The target is a cyanobacterial (Cyanophyceae) response regulator containing a CheY-like receiver domain and a GGDEF domain, though the sequence used may cover only one domain. The binder is a nanobody (VHH).

Target sequence: MSKILVVEDSQAQRETIINILKSHKFEIATAKNGVEAIAQAKSIQPDVIILDIVMPGMNGYEICRQLRDNPLTSHIRIAICSTKSTKVDRYWGFKQGANAYIIKPFSTKDLVDTVHELLPSQSRNRQKVDPYN

Starting nanobody: EVQLVESGGGLVQPGGSLRLSCAASGFTFIPFFMGWFRQAPGQEREFVALIDVSDGSTDYSDSARGRFTISRDNAKNTVYLQMNSLKPEDTGVYFCAALSRSLSPTGSYKEYWGQGTQVTVSS

Structure prediction before any mutation:
Amino acid sequence: MSKILVVEDSQAQRETIINILKSHKFEIATAKNGVEAIAQAKSIQPDVIILDIVMPGMNGYEICRQLRDNPLTSHIRIAICSTKSTKVDRYWGFKQGANAYIIKPFSTKDLVDTVHELLPSQSRNRQKVDPYN
Amino acid sequence: EVQLVESGGGLVQPGGSLRLSCAASGFTFIPFFMGWFRQAPGQEREFVALIDVSDGSTDYSDSARGRFTISRDNAKNTVYLQMNSLKPEDTGVYFCAALSRSLSPTGSYKEYWGQGTQVTVSS
């Protein structure tokens, strides 16, 4: 069973994400801030982290960077989930190590499809040849 | 090896125009973003313009919007920045950037930079 860590400080949004993911047979852990997120990432070794980058205290981009800098967590796939929707916001998210970017508000399908894409068995080699190369 | 090579910089009077080019080569995967950043002496590198390669949509900094146009030639792996109505504030080194999927097992993305091209707008 795939393990998903949901990092969201809003109880209402956290519960919404949890309810969607439970109905799709994911095992779910939660964190309400960056300190918890990093600790939980190390201890439970989730397959995917869903990370809200707009939280009090630690910047979500900083959380991504710390996860990538630690060998114990550097392999974990990260989906940013944020109201920040500009191309520059997405660029910064990917630059910090995110593998996907979900713009709020999102549909159930957007969330679930993104999680499935990030799971190791489903995302590999989707892009074959870069027309630029 | 991945290379980004900028050209088209130079000295121009206020109100003038320049067209920057960035030739990209060596990518294994299609970059999903390409764009331009600039840096004046003693300042942090700042965003100028970005193009999302997947759908061709663009974004600009407030200072560039309406004056600069980013475009891309898929056949030549080249990104352009057309700069019109140039101001002394636009002076700086302009860097081409690309963000592309790496070959790493994590599927993470890697950022690439060119060496930069100098743009000087002198009054």
């Amino acid at each position: 069973m795939s393990k998903i860590l949901v990092v969201e400080d809003s109880q209402a949004q956290r519960e919404t994400i949890i309810n969607i993911l439970k109905s799709h047979k994911f095992e779910i852990a939660t964190a309400k801030n960056g300190v918890e997120a990093i600790a939980q990432a190390k201890s439970i070794q989730p397959d995917v982290i869903i990370l809200d980058i707009v939280m009090p205290g630690m910047n979500g981009y900083e959380i991504c960077r710390q996860l990538r800098d630690n060998p114990l967590t550097s392999h974990i796939r990260i989906a940013i989930c944020s109201t920040k929707s500009t191309k520059v916001d997405r660029y910064w998210g990917f630059k910090q190590g995110a593998n996907a970017y979900i713009i709020k508000p999102f549909s159930t399908k957007d969330l679930v499809d993104t999680v499935h894409e990030l799971l190791p068995s489903q995302s590999r080699n989707r892009q074959k040849v870069d027309p630029y190369n | 090896e991945v290379q980004l090579v900028e050209s088209g910089g130079g000295l121009v009077q206020p109100g003038g125009s320049l067209r920057l080019s960035c030739a990209a080569s060596g990518f294994t995967f299609i970059p999903f973003f390409m764009g331009w950043f600039r840096q004046a002496p003693g300042q942090e590198r700042e965003f100028v313009a970005l193009i999302d390669v997947s759908d061709g949509s663009t974004d600009y900094s407030d200072s560039a919007r309406g004056r600069f146009t980013i475009s891309r030639d898929n056949a030549k792996n080249t990104v352009y920045l057309q700069m019109n109505s140039l101001k002394p504030e636009d002076t700086g080194v302009y860097f081409c950037a690309a963000l592309s999927r790496s070959l790493s097992p994590t599927g993470s993305y890697k950022e690439y930079w060119g060496q930069g091209t100098q743009v000087t707008v002198s009054s």

The site centres on a helical stretch of the target bearing Lys87, Val88, Arg90, Tyr91, Trp92, Phe94 and Lys95, with Arg68, His75, Arg77, Gly97 and Asn99 nearby. Numbering runs sequentially along each chain and follows no antibody scheme. All structures and effects on binding are computed, not measured, and come from predicting each complex and scoring its interface. Each mutant is compared with its parent, the best design up to that point.

## Aspartate 52 to tyrosine

The first mutant changes aspartate 52 to tyrosine in CDR2, where the aspartate forms salt bridges with the target's Lys87 and Arg90. It ranks worse than the parent. No reliable pose emerges, but a neutral ring cannot form those bridges, which probably explains the decline.

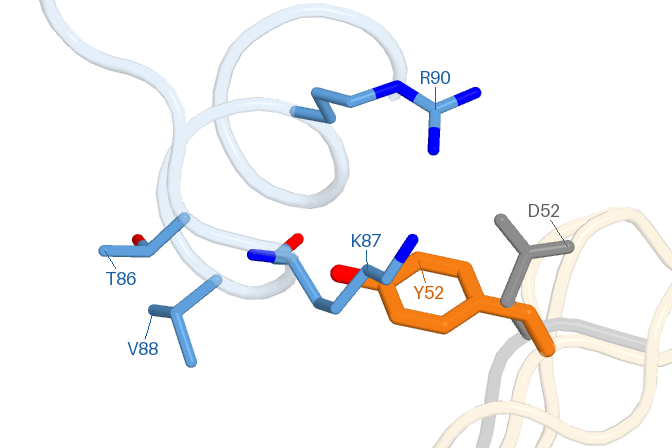
Aspartate 52 (gray) to tyrosine (orange), overlaid on the parent's pose, with target Thr86, Lys87, Val88 and Arg90 in blue. The close-ups each come from a single predicted structure, whose polar contacts are dashed; the discussion ignores those that don't recur across predictions.

## Leucine 99 to tryptophan

In CDR3, Leu99 rests against the target's Tyr91 and Phe94. Changing leucine 99 to tryptophan gives a mutant that is inferior by the score. Its placement is uncertain; the indole may be too bulky for the space beside these rings.

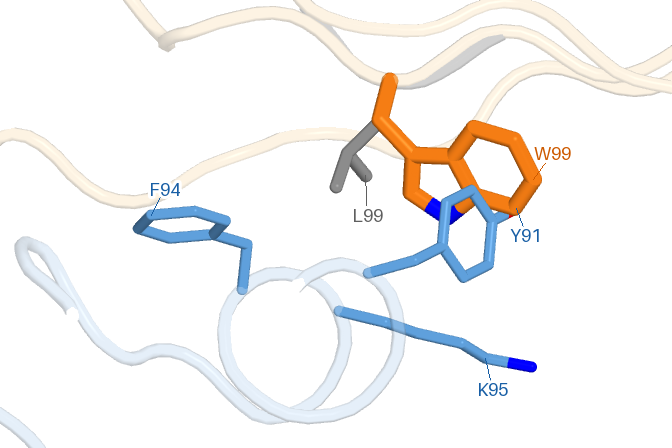
Leucine 99 to tryptophan, overlaid on the parent's pose beside target Tyr91, Phe94 and Lys95.

## Glutamate 111 to glutamine

The replacement of glutamate 111 with glutamine neutralises a CDR3 residue that hydrogen-bonds to target Tyr91 and forms a salt bridge with Lys95. The ranking is essentially unchanged, and the parent stays. The charge seems to matter little in this background, although no dependable pose is available to check.

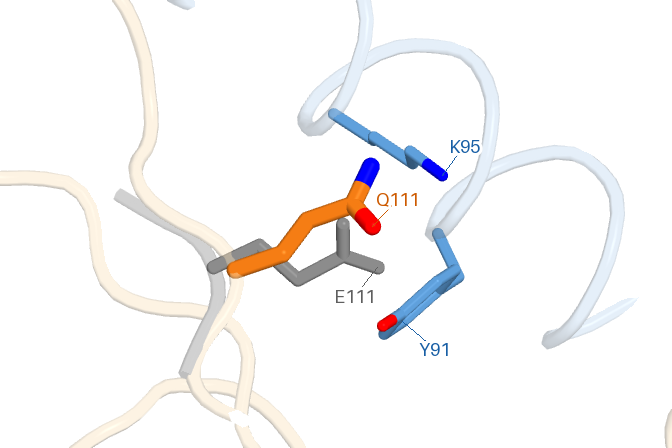
Glutamate 111 to glutamine, overlaid on the parent's pose beside target Tyr91 and Lys95.

## Isoleucine 30 to proline

Changing isoleucine 30 to proline alters a CDR1 residue with no persistent target contact. The mutant ranks about level with the parent and is not kept. Its pose is unresolved, but the result suits a position that contributes little in this parent.

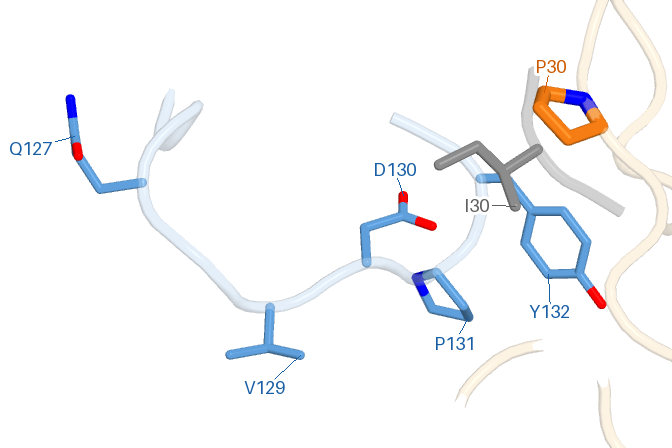
Isoleucine 30 to proline, with target Gln127, Val129, Asp130, Pro131 and Tyr132.

## Positions 30, 33, 107 and 111

This mutant combines isoleucine 30 to tyrosine, phenylalanine 33 to methionine, glycine 107 to aspartate and glutamate 111 to glutamine. The parent's Phe33 lies against target Lys87, Arg90, Tyr91 and Phe94, while its Gly107 backbone hydrogen-bonds to target Asn99. The combination ranks worse and cannot be placed with confidence. Since changes at 30 and 111 are tolerated singly, suspicion falls on 33 and 107, though neither is isolated.

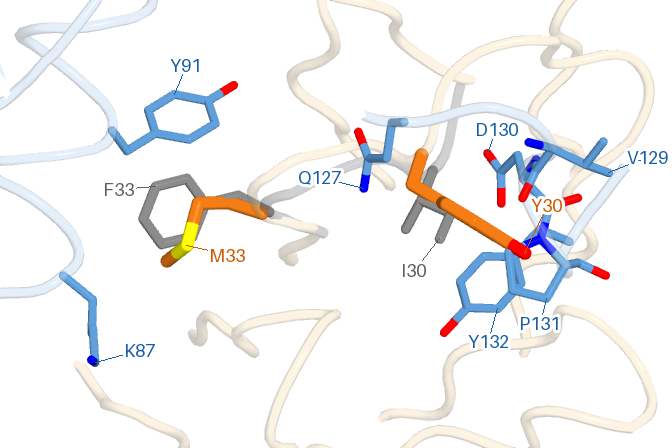
Phenylalanine 33 to methionine and isoleucine 30 to tyrosine, overlaid on the parent's pose, with target residues including Lys87, Tyr91 and Asp130.

## Positions 27, 31, 33 and 99

The replacements are phenylalanine 27 to tryptophan, proline 31 to arginine, phenylalanine 33 to aspartate and leucine 99 to aspartate. The first two residues make no stable contact, whereas the latter two both touch target Tyr91 and Phe94. By the score, the mutant is inferior. It has no trustworthy pose; placing two carboxylates against aromatic rings is a plausible but unproven cause.

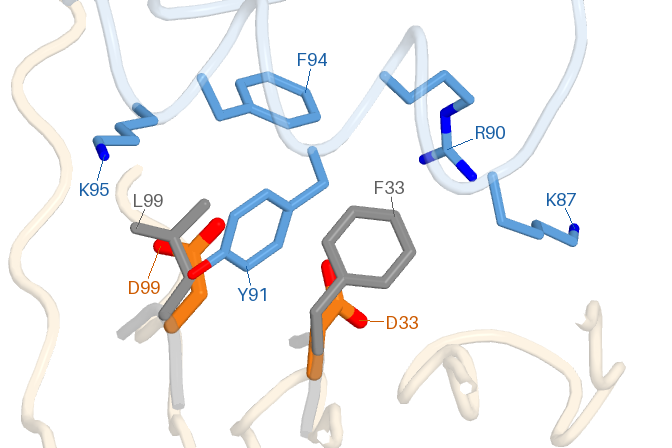
Phenylalanine 33 and leucine 99 to aspartate, overlaid on the parent's pose, with target Lys87, Arg90, Tyr91, Phe94 and Lys95.

## Tyrosine 109 to glycine

Changing tyrosine 109 to glycine removes a CDR3 side chain that leans on target Phe94 and Asn99. This mutant ranks worse. The prediction settles on no clear pose, and either lost packing or a more flexible loop could be responsible.

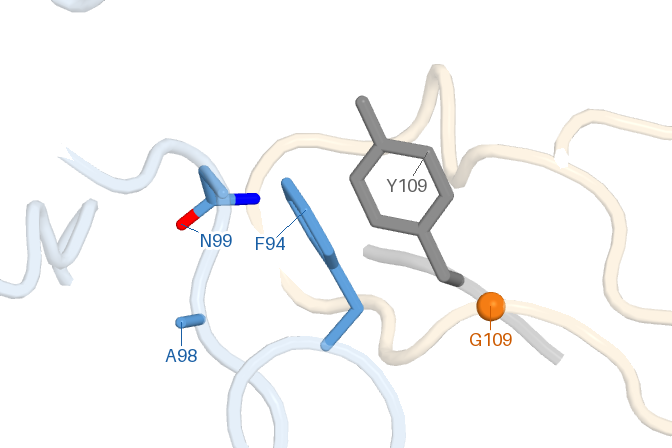
Tyrosine 109 to glycine, with target Phe94, Ala98 and Asn99.

## Phenylalanine 32 to leucine

In CDR1, Phe32 contacts the target's Phe94. With phenylalanine 32 changed to leucine, the mutant ranks far better and becomes the parent. Leucine touches the same ring, while the binder's Asp52 loses its salt bridge to target Lys87. These contacts do not explain so large a gain, though a smaller, aliphatic side chain may fit more easily.

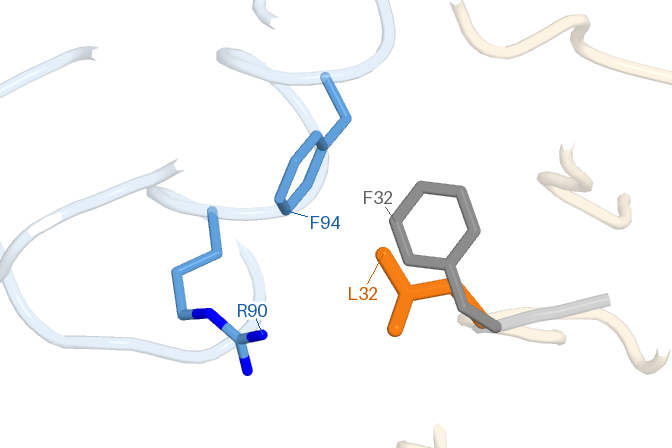
Phenylalanine 32 to leucine, with target Arg90 and Phe94.

## Positions 30, 31, 33 and 101

This mutant carries isoleucine 30 to glutamine, proline 31 to lysine, phenylalanine 33 to tyrosine and arginine 101 to threonine. The current parent reaches the target's C-terminal tail: its Ile30 shares a backbone hydrogen bond with Lys128 and lies along Val129 to Pro131, its Pro31 grazes Asp130, and its Arg101 meets Gln127. Its Phe33 still sits on the helix. The mutant is far inferior by the score and lacks a credible pose. Disturbed tail contacts or the added hydroxyl at 33 might be to blame, but their effects cannot be separated.

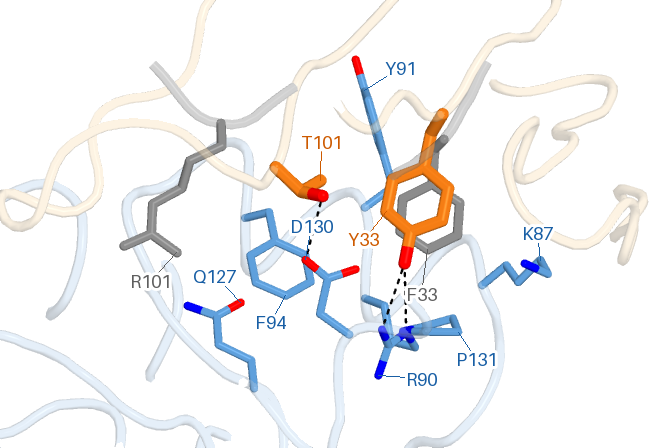
Phenylalanine 33 to tyrosine and arginine 101 to threonine, with target residues including Lys87, Arg90, Tyr91, Phe94 and Gln127.

## Aspartate 52 to glutamate

The parent's Asp52 touches target Lys87 but forms a salt bridge only with Arg90. Changing aspartate 52 to glutamate yields a mutant that is superior by the score, and it is carried forward. Glu52 bridges to both basic residues, presumably because the extra methylene gives its carboxylate the necessary reach.

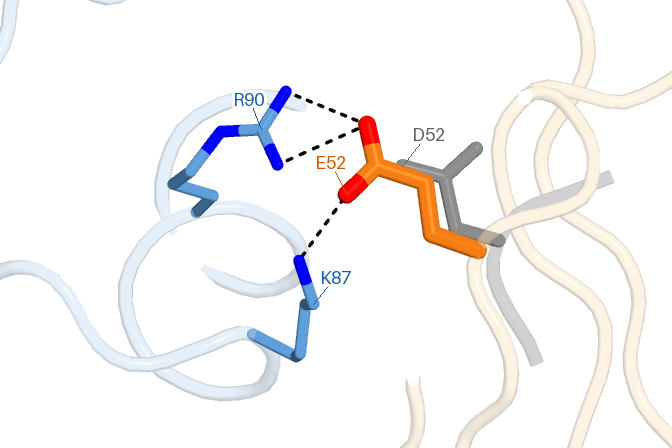
Aspartate 52 to glutamate, with target Lys87 and Arg90.

## Leucine 99 to tyrosine

The binder's Leu99 now contacts target Tyr91, Phe94 and Lys95. On changing leucine 99 to tyrosine, the design ranks far worse. No pose is well supported, but together with the tryptophan result this suggests that a large aromatic side chain does not fit here.

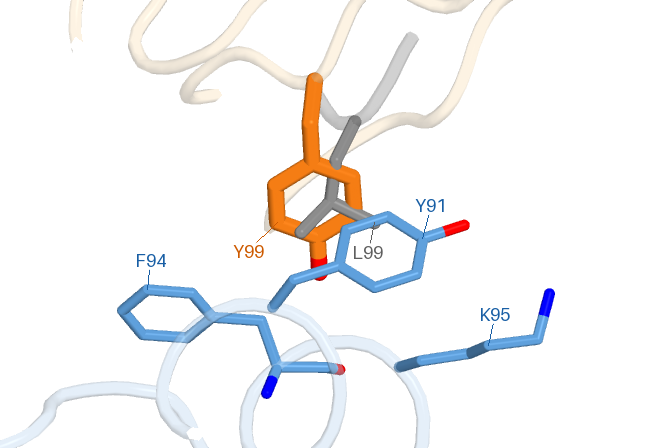
Leucine 99 to tyrosine, with target Tyr91, Phe94 and Lys95.

## Leucine 99 to lysine

Changing leucine 99 to lysine puts a positive charge at the same position, facing target Tyr91, Phe94 and Lys95. The score marks this mutant as far inferior. The nanobody adopts a different pose, with its Lys99 against target Trp92. A charge is probably poorly accommodated in the original hydrophobic contact, especially beside another lysine.

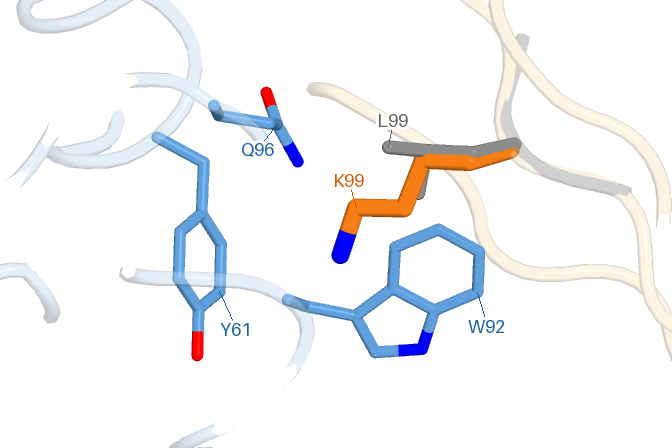
Leucine 99 to lysine, with the parent overlaid on the mutant's pose beside target Tyr61, Trp92 and Gln96.

## Positions 29, 58, 108 and 111

The replacements are phenylalanine 29 to valine, threonine 58 to glycine, serine 108 to threonine and glutamate 111 to aspartate. In the parent, Phe29 has no lasting contact, Thr58 brushes target Lys87, and Ser108 only skims target Arg68, Gly97 and Asn99. Its Glu111 engages target Tyr91 and Lys95.

The mutant ranks better, and all four replacements pass into the parent. Positions 29 and 58 gain no contacts, but Thr108 now sits against target Arg68 and Gly97. Asp111 keeps the salt bridge to target Lys95 while releasing Tyr91, and the binder's Leu99 no longer touches that lysine. Threonine's added methyl may improve the packing, although no single replacement can be credited.

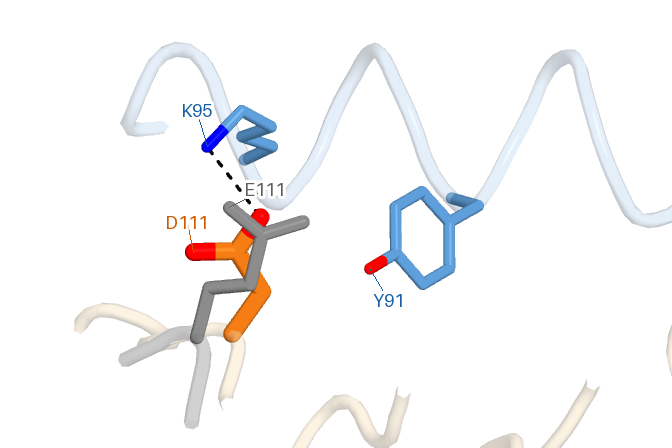
Glutamate 111 to aspartate, with target Tyr91 and Lys95.

## Leucine 32 to lysine

The next mutant changes leucine 32 to lysine, at the contact with target Phe94. It ranks about the same, so leucine is retained. Lys32 still touches the ring despite lying near the like charge of target Arg90, while the binder's Thr108 loses contact with target Gly97. Lysine's methylenes may stand in for leucine, consistent with a preference for aliphatic chains over phenylalanine.

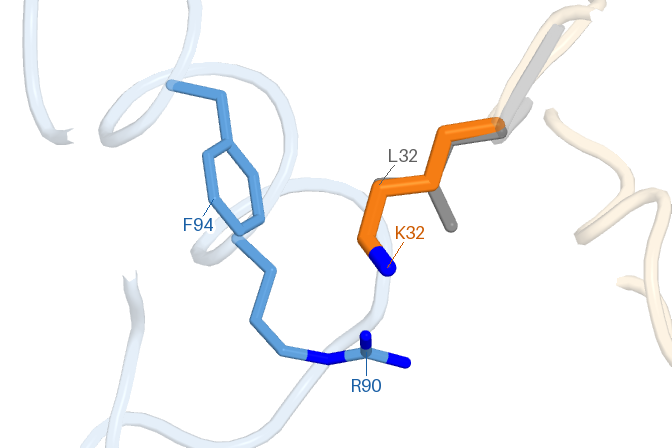
Leucine 32 to lysine, with target Arg90 and Phe94.

## Positions 29, 58, 108 and 111 revisited

Three reversions, valine 29 to phenylalanine, glycine 58 to threonine and aspartate 111 to glutamate, accompany threonine 108 to glycine. Of the outgoing residues, only Thr108 and Asp111 make substantial contacts, the former with target Arg68 and Gly97 and the latter with Lys95. The result is inferior by the score. Glu111 regains its hydrogen bond to target Tyr91, but Gly108 merely grazes target Asn99. This supports a role for packing at 108, without separating it from the reversions.

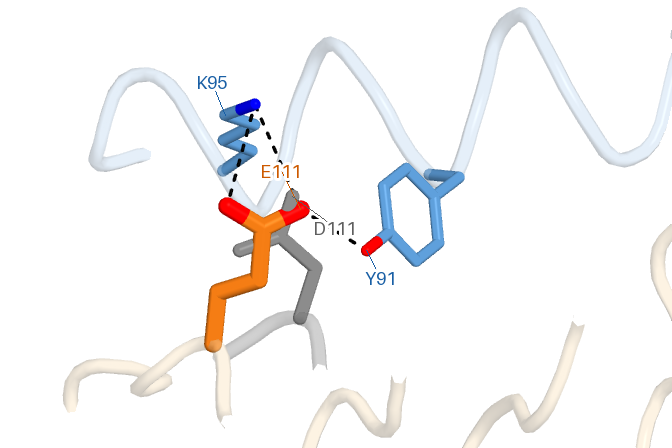
Aspartate 111 to glutamate, with target Tyr91 and Lys95.

## Phenylalanine 33 to tryptophan

The parent's Phe33 nestles against target Lys87, Arg90 and Tyr91. Changing phenylalanine 33 to tryptophan makes the design rank far worse. The indole contacts target Arg90 and Phe94 but leaves Lys87 and Tyr91, which suggests that it is too large for the seat phenylalanine occupies.

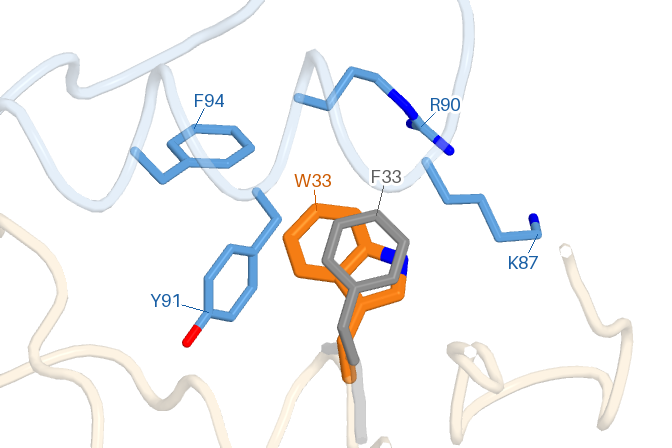
Phenylalanine 33 to tryptophan, with target Lys87, Arg90, Tyr91 and Phe94.

## Aspartate 111 to leucine

Changing aspartate 111 to leucine exchanges the salt-bridge partner of target Lys95 for a hydrophobic residue. The mutant ranks worse. Leucine touches target Tyr91 and Lys95 without pairing the charge. Elsewhere, the binder's Asp59 trades its hydrogen bond to the target's Lys87 backbone for contact with Val88, and its Leu99 leaves target Phe94. Because neutral glutamine is tolerated in the starting design, these wider shifts may matter as much as the lost charge.

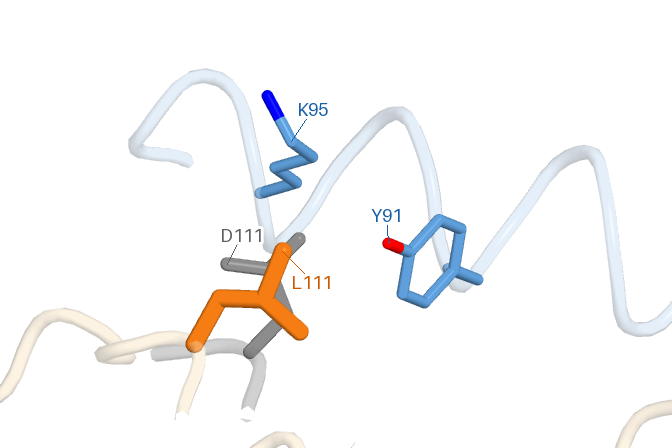
Aspartate 111 to leucine, with target Tyr91 and Lys95.

## What the predictions favor

The best design carries phenylalanine 29 to valine, phenylalanine 32 to leucine, aspartate 52 to glutamate, threonine 58 to glycine, serine 108 to threonine and glutamate 111 to aspartate. It ranks far better than the start, and its interface is predicted with confidence.

Final nanobody: EVQLVESGGGLVQPGGSLRLSCAASGFTVIPLFMGWFRQAPGQEREFVALIEVSDGSGDYSDSARGRFTISRDNAKNTVYLQMNSLKPEDTGVYFCAALSRSLSPTGTYKDYWGQGTQVTVSS

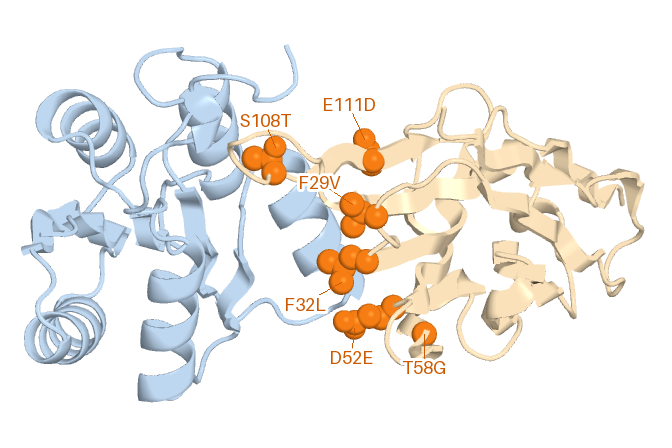
The final complex, with the target pale blue, the binder pale orange and side chains that differ from the start as orange spheres.

The predictions favor a closely fitted hydrophobic centre, with the binder's Leu32, Phe33 and Leu99 covering target Tyr91 and Phe94. Leucine in place of phenylalanine at 32 gives the largest gain in predicted binding, and lysine serves about as well. The binder's Phe37, Phe47 and Leu50 extend this surface over target Val88, Tyr91 and Trp92, though they are never varied.

Around that centre, the favored design meets the target's basic residues with acids: glutamate at 52 for Lys87 and Arg90 and, less certainly, aspartate at 111 for Lys95. In CDR3, the backbone from Pro105 to Gly107 hydrogen-bonds to target Arg77 and Asn99, while Tyr109 and possibly Thr108 add useful packing.

The predictions disfavor tryptophan at 33, large aromatics or lysine at 99, tyrosine at 52, glycine at 109 and leucine at 111. Overall, they favor hydrophobic side chains sized to the helix, bordered by acids that reach its positive charges.